The target is a DUF2188 domain-containing protein from Xanthomonadaceae.

Target sequence: MQQRLMFTIVSARSGWQLYEGDQGRLWFASRNDAMETADLMAMSLHENHGIPTAVVMDMAGRESVMLICHG

Starting binder sequence: LDRKALRKAMRALQKVVKKFGLEKDAKKLFKAIRKAIAAPKADQKKILKVIKHGKKVIKVAKGKARHEVREFLGEYILVHADQIN

The two are predicted to dock like this:
């Protein structure tokens, strides 16, 4: 029953917007920076608080690619 | 911005960095953290600088030291990114 919390990176305005669940956090010019930052957050949330998490790349709202999974 | 908690976390990270011989590599990271503590309010630019210099430490750190720096950065971002917007 425990939900997996998604950290999603979404292409936006020539860069990448990071979301924690539904909440926008930081914007990055580089996809790798967005992905690496999302992973740091997802990893820490799982390790420190026991929440299953994942890093997901959203492809124009039509597809999602799971990049990393914690828990 | 909870400056007390951030100073405590920074001091704990300094111990880890010293234990594993990463003091030189982490110099700019701690400078960025101290600037973030001193700022009157949360600032995305300061958060991004902490992330930038933290990633540089992660690139050279190994094992437990690398894990501890990654953990510090993740928690730092989770806590302080909420205070922007």
């Amino acid at each position: 029953m425990q939900q997996r919390l998604m950290f999603t990176i979404v292409s936006a305005r020539s860069g990448w917007q990071l979301y924690e669940g539904d909440q926008g956090r930081l914007w990055f010019a580089s996809r790798n920076d967005a992905m690496e930052t999302a992973d740091l957050m997802a990893m820490s949330l799982h390790e420190n608080h026991g929440i299953p998490t994942a890093v997901v790349m959203d492809m124009a709202g039509r597809e999602s690619v799971m990049l990393i999974c914690h828990g | 911005l909870d400056r007390k908690a951030l100073r405590k976390a920074m001091r704990a990270l300094q111990k880890v960095v010293k234990k594993f011989g990463l003091e030189k590599d982490a110099k700019k990271l701690f400078k960025a953290i101290r600037k973030a503590i001193a700022a009157p309010k949360a600032d995305q630019k300061k958060i991004l600088k902490v992330i930038k210099h933290g990633k540089k430490v992660i690139k050279v750190a190994k094992g437990k030291a690398r894990h501890e720096v990654r953990e510090f950065l993740g928690e730092y971002i989770l806590v302080h990114a909420d205070q922007i917007n």

Nothing here is measured; every structure and every effect on binding is predicted.

What the binder variant p.Lys55Arg does to predicted binding, relative to the starting design, is essentially nothing. Arginine at this helix 3 position keeps lysine's salt bridges to target Asp33 and Glu36, as suits another long, positive side chain. The starting design remains the running best.

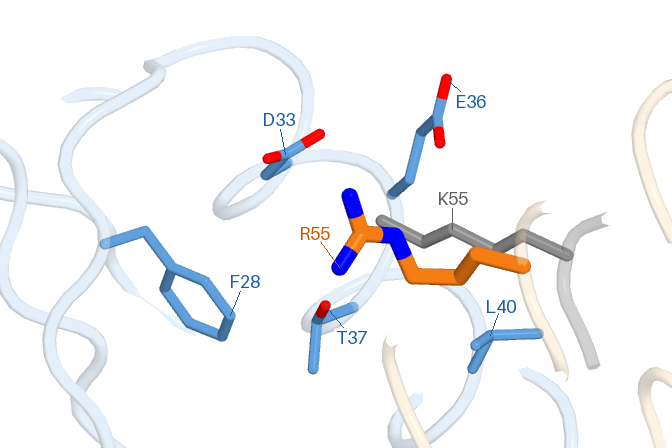
p.Lys55Arg, with the old side chain gray, the new one orange and target residues, including Asp33 and Glu36, blue. In every panel, a dashed line is a polar contact in that particular model; the text goes by what most predictions agree on, which may be fewer bonds.

What is modeled next is p.Arg70Met, and it appears to impair binding severely. On binder helix 4, Arg70 forms a salt bridge with target Asp39 and lies against Leu40 and Met43. Methionine cannot pair with the acid, which may be why the binder shifts, placing it against target Met43, Ser44 and Glu47.

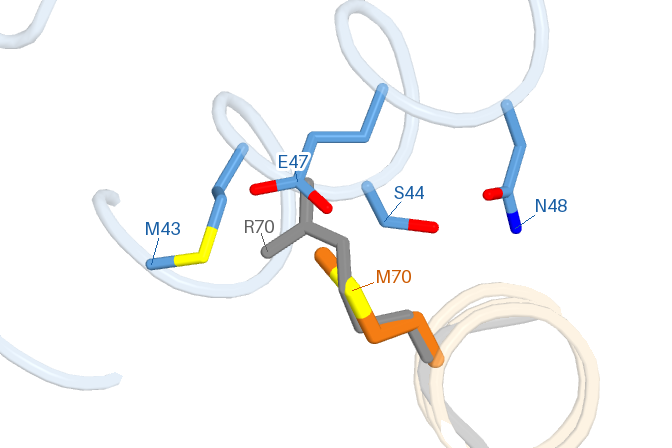
p.Arg70Met near target Met43, Ser44 and Glu47, with the old binder laid onto the new pose.

Relative to the running best, p.Leu78Phe greatly weakens the predicted association. Leu78, on binder helix 4, nestles among target Phe7, Met41, Ser44 and Leu45. Phenylalanine keeps Met41 and Leu45 but trades the others for target Glu20, suggesting that the bulky ring fits this largely nonpolar patch poorly.

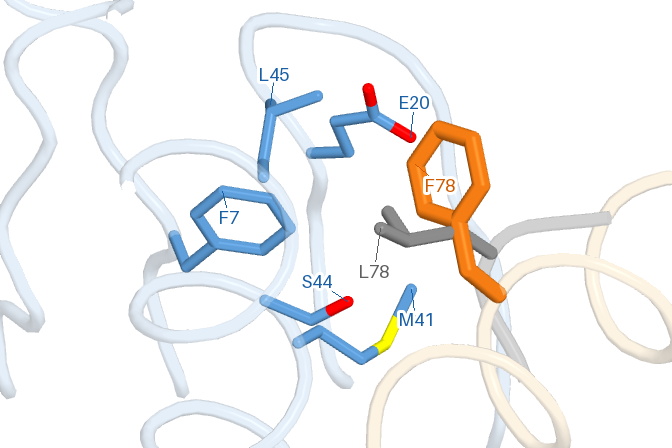
p.Leu78Phe among target Phe7, Glu20, Met41, Ser44 and Leu45.

For predicted binding, p.Gln44Tyr is inconsequential. Both side chains reach from binder helix 3 to target Leu26, and tyrosine adds a hydrogen bond to the backbone of target Trp27 without evident benefit.

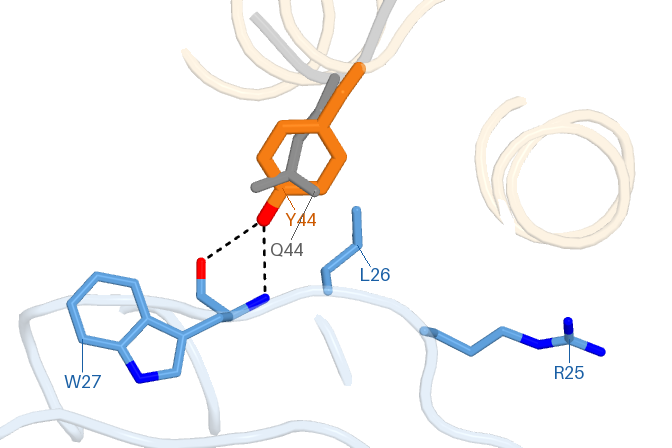
p.Gln44Tyr beside target Arg25, Leu26 and Trp27.

Under p.Gln44Glu, predicted affinity goes up, and this variant becomes the running best. Glutamate has nearly the shape of glutamine but carries a negative charge. It rests on target Leu26 just as glutamine does, so the contacts do not explain the gain.

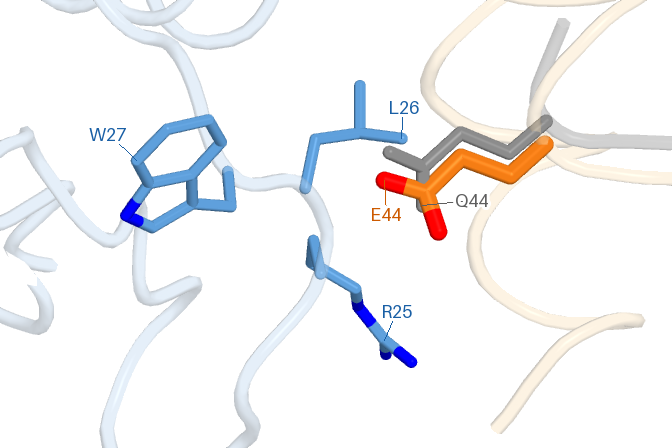
p.Gln44Glu beside target Arg25, Leu26 and Trp27.

What p.Glu44Arg does to modeled binding, relative to the running best, is negligible. Arginine leaves target Leu26 and finds no steady partner, while binder Ile84 picks up Leu26. Neither the negative charge nor the direct contact at binder position 44 seems essential, though Glu44 stays.

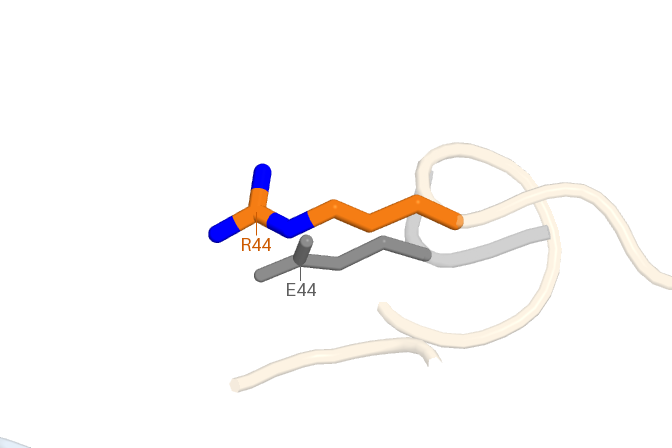
p.Glu44Arg, with the old binder laid onto the new pose and no target residue close enough to draw.

The change modeled here is p.Arg70Ala, and it appears to impair binding greatly. Alanine has neither the charge for target Asp39 nor arginine's reach across Leu40 and Met43. The variant cannot be placed reliably on the target, so its contacts are unknown.

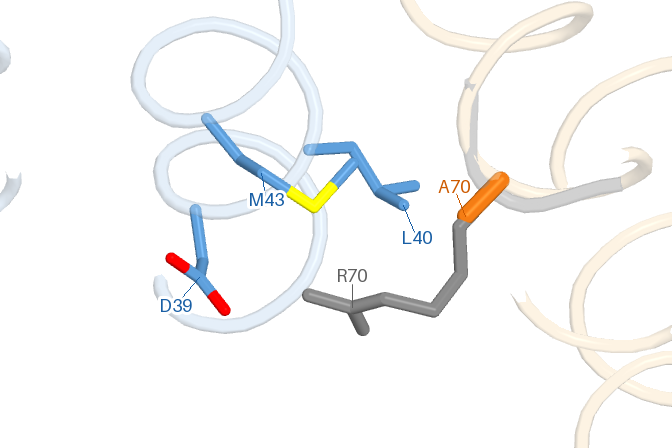
p.Arg70Ala laid onto the earlier design's pose, beside target Asp39, Leu40 and Met43.

Relative to the running best, p.Glu75Gln leaves the predicted association about the same. On binder helix 4, glutamate's hydrogen bond to target Asn48 gives way to one from glutamine to target Ser44, plausibly an even exchange.

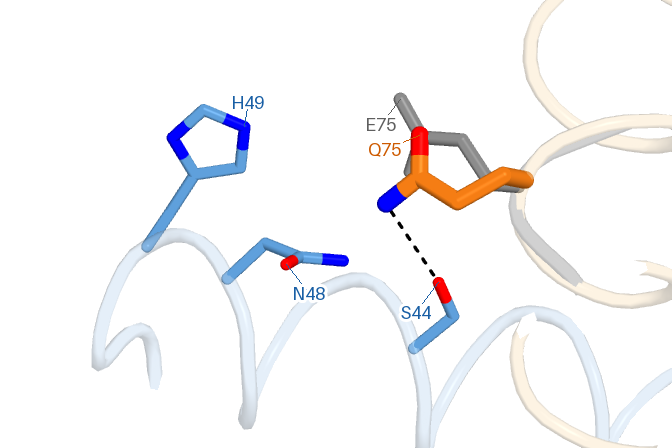
p.Glu75Gln beside target Ser44, Asn48 and His49.

For predicted binding, p.Leu78Gly is very harmful. Where leucine fills the space among target Phe7, Met41, Ser44 and Leu45, glycine only grazes Met41. Lost nonpolar packing is the likely cost, and glycine may also loosen the helix.

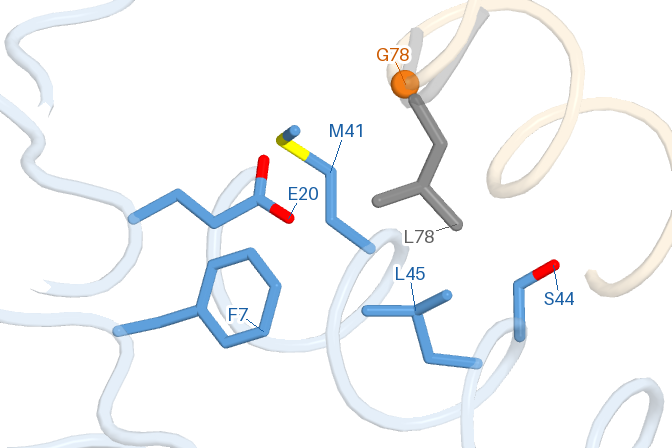
p.Leu78Gly among target Phe7, Met41, Ser44 and Leu45.

Under p.Arg70Leu, computed affinity goes down sharply. The salt bridge to target Asp39 disappears and the binder shifts, bringing leucine against target Met43, Ser44 and Glu47. Binder Glu44 and Ile47 also come off target Leu26. As with methionine, a nonpolar side chain seems unable to replace the charge pair.

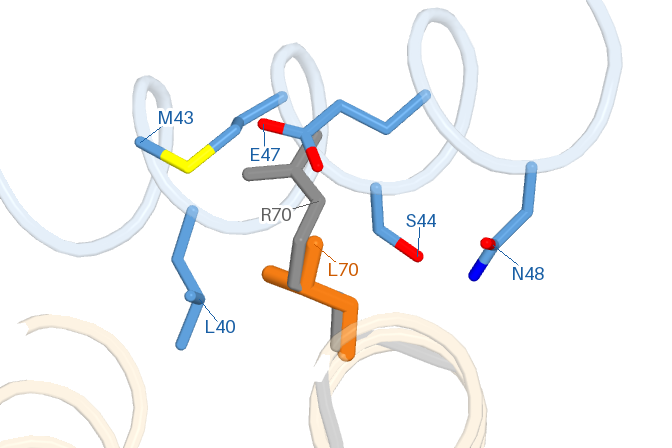
p.Arg70Leu near target Met43, Ser44 and Glu47, with the old binder laid onto the new pose.

What p.Lys55His does to predicted binding is reduce it. Histidine keeps lysine's hydrogen bond to target Thr37 and touches Glu36 and Leu40, but forms no salt bridge with Asp33 or Glu36. Binder contacts with target Arg25 and Leu26 are also lost elsewhere, so the cost need not come from charge.

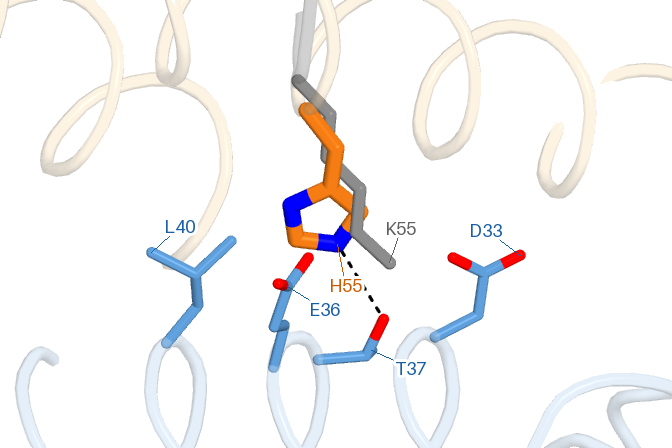
p.Lys55His beside target Asp33, Glu36, Thr37 and Leu40.

What is modeled in this case is p.Phe72Glu, and it appears to enhance binding greatly, making it the running best. Neither residue at this helix 4 position touches the target steadily. Elsewhere, binder Ile51 gains target Phe28 and binder Ile58 gains target Leu40, while some other contacts lapse. The effect is presumably indirect, perhaps through how the binder's helices settle, but the contacts do not establish a cause.

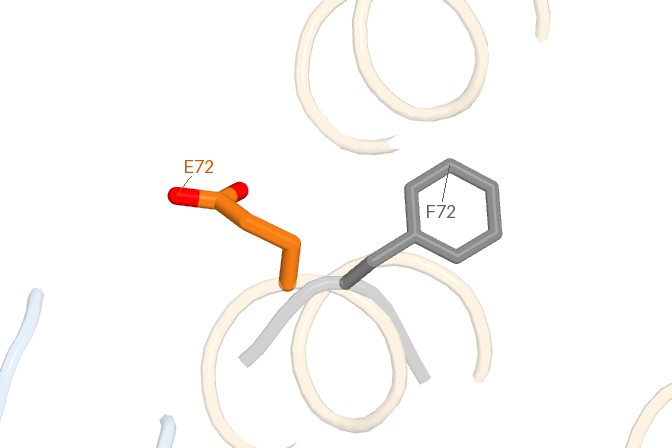
p.Phe72Glu, with no target residue close enough to draw.

Relative to the running best, p.Ile51Met weakens the modeled association. Isoleucine on binder helix 3 leans on target Phe28, whereas methionine reaches to Thr37 and Leu40. Binder Ile77 and Ile58 lose their respective contacts with those residues, so the longer chain may displace its neighbors as well as abandon the ring.

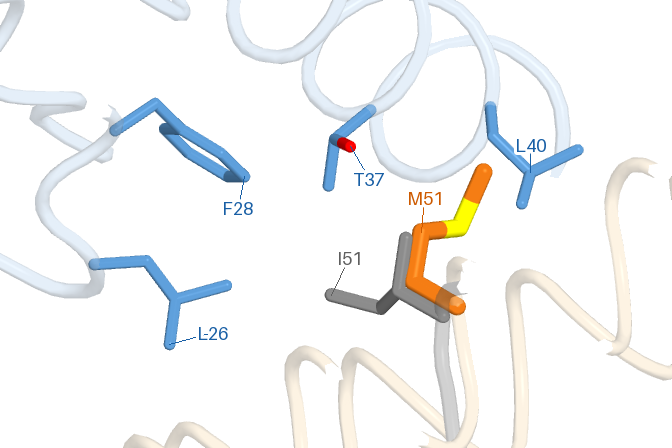
p.Ile51Met among target Leu26, Phe28, Thr37 and Leu40.

For predicted binding, p.Arg70Val is very damaging. Valine still touches target Leu40 and Met43 but offers no charge to Asp39, which points to the salt bridge as the important loss.

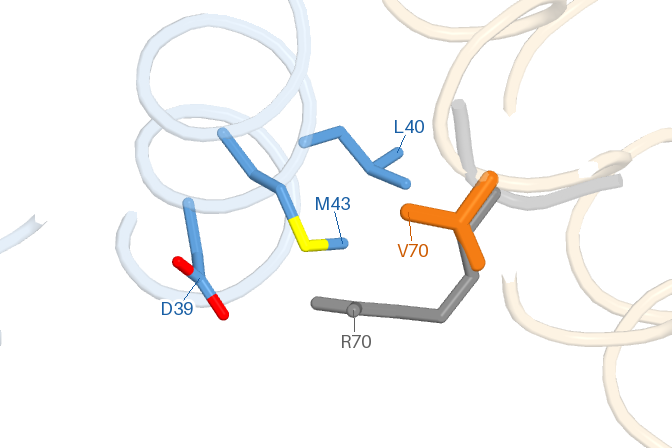
p.Arg70Val beside target Asp39, Leu40 and Met43.

Under p.Ile77Gln, expected affinity falls steeply. Isoleucine on binder helix 4 sits against target Thr37 and Met41, and glutamine retains only Met41. A polar amide is probably a poor substitute for a branched hydrocarbon against this face of the target helix.

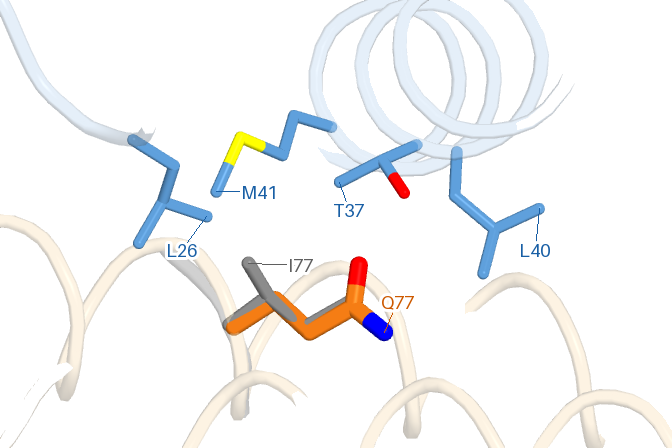
p.Ile77Gln beside target Thr37, Leu40 and Met41.

What p.Lys55Leu does to predicted binding is essentially nothing. Leucine gives up the salt bridges to target Asp33 and Glu36 yet still lies against both, and binder Leu48 and Ile51 gain contacts with target Leu26 and Thr37, respectively. These salt bridges therefore look dispensable, perhaps because packing compensates.

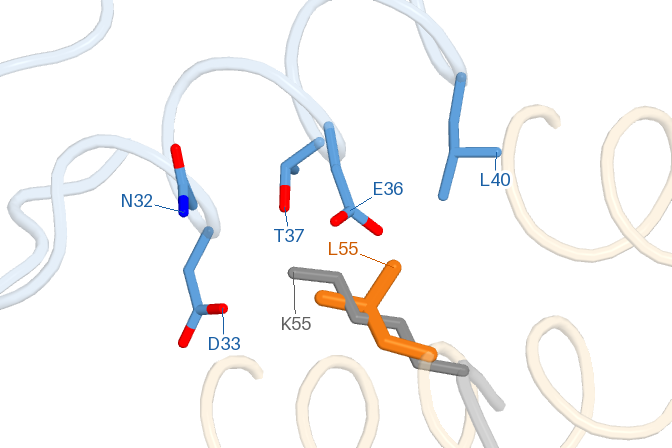
p.Lys55Leu beside target Asp33, Glu36 and Thr37.

When p.Arg70Leu is modeled again, now with binder Glu72 present, it appears to impair binding severely. This time leucine stays on target Leu40 and Met43 and makes a backbone hydrogen bond with target Ser44. The missing bridge to target Asp39 is again the likely cause.

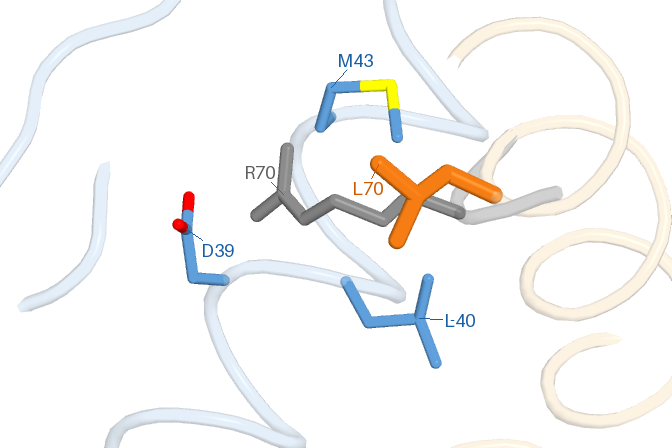
p.Arg70Leu beside target Asp39, Leu40 and Met43.

Relative to the running best, p.Glu71Arg strengthens the predicted association and is kept. Both residues on binder helix 4 contact target Met43, Glu47 and Asn48 and make a backbone hydrogen bond with Ser44. Arginine removes a negative charge next to target Glu47, probably relieving repulsion, though it forms no salt bridge. Binder His67 also gains packing with target Met43 and Glu47 and a hydrogen bond to the latter.

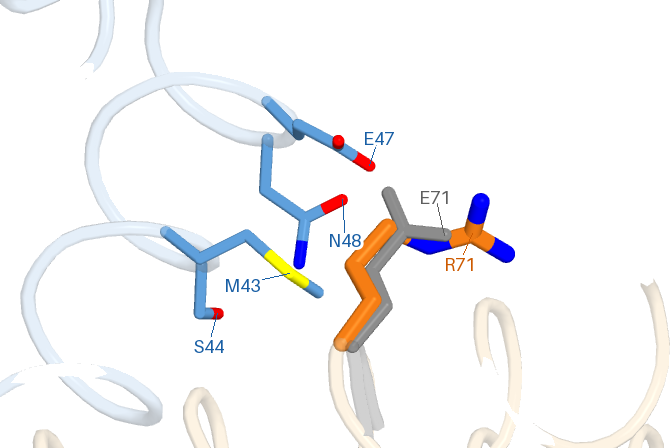
p.Glu71Arg beside target Met43, Ser44, Glu47 and Asn48.

The best design overall is p.Gln44Glu/p.Glu71Arg/p.Phe72Glu, which has a confidently modeled interface and is predicted to bind far better than the start.

Final binder sequence: LDRKALRKAMRALQKVVKKFGLEKDAKKLFKAIRKAIAAPKADEKKILKVIKHGKKVIKVAKGKARHEVRRELGEYILVHADQIN

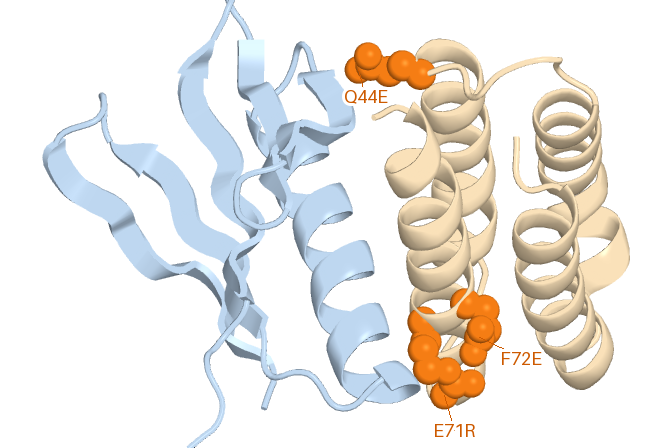
The final complex, with the target pale blue, the binder pale orange and side chains that differ from the start as orange spheres.

The predictions favor a binder whose helix 4 carries the interface: Arg70 paired with target Asp39, Ile77 against target Thr37 and Met41, and Leu78 fitted among target Phe7, Met41 and Leu45. They also favor arginine over glutamate at binder position 71, next to target Glu47, and isoleucine at binder position 51, against target Phe28. In the binder, glutamate is strongly preferred to phenylalanine at 72 and is preferred to glutamine at the otherwise tolerant 44, for reasons the contacts leave open. Binder position 55 accepts lysine, arginine or leucine, and 75 accepts glutamate or glutamine. The changes predicted to be most worth avoiding are uncharged replacements at 70, a polar side chain such as glutamine at 77, and phenylalanine or glycine at 78, followed by methionine at 51 and histidine at 55.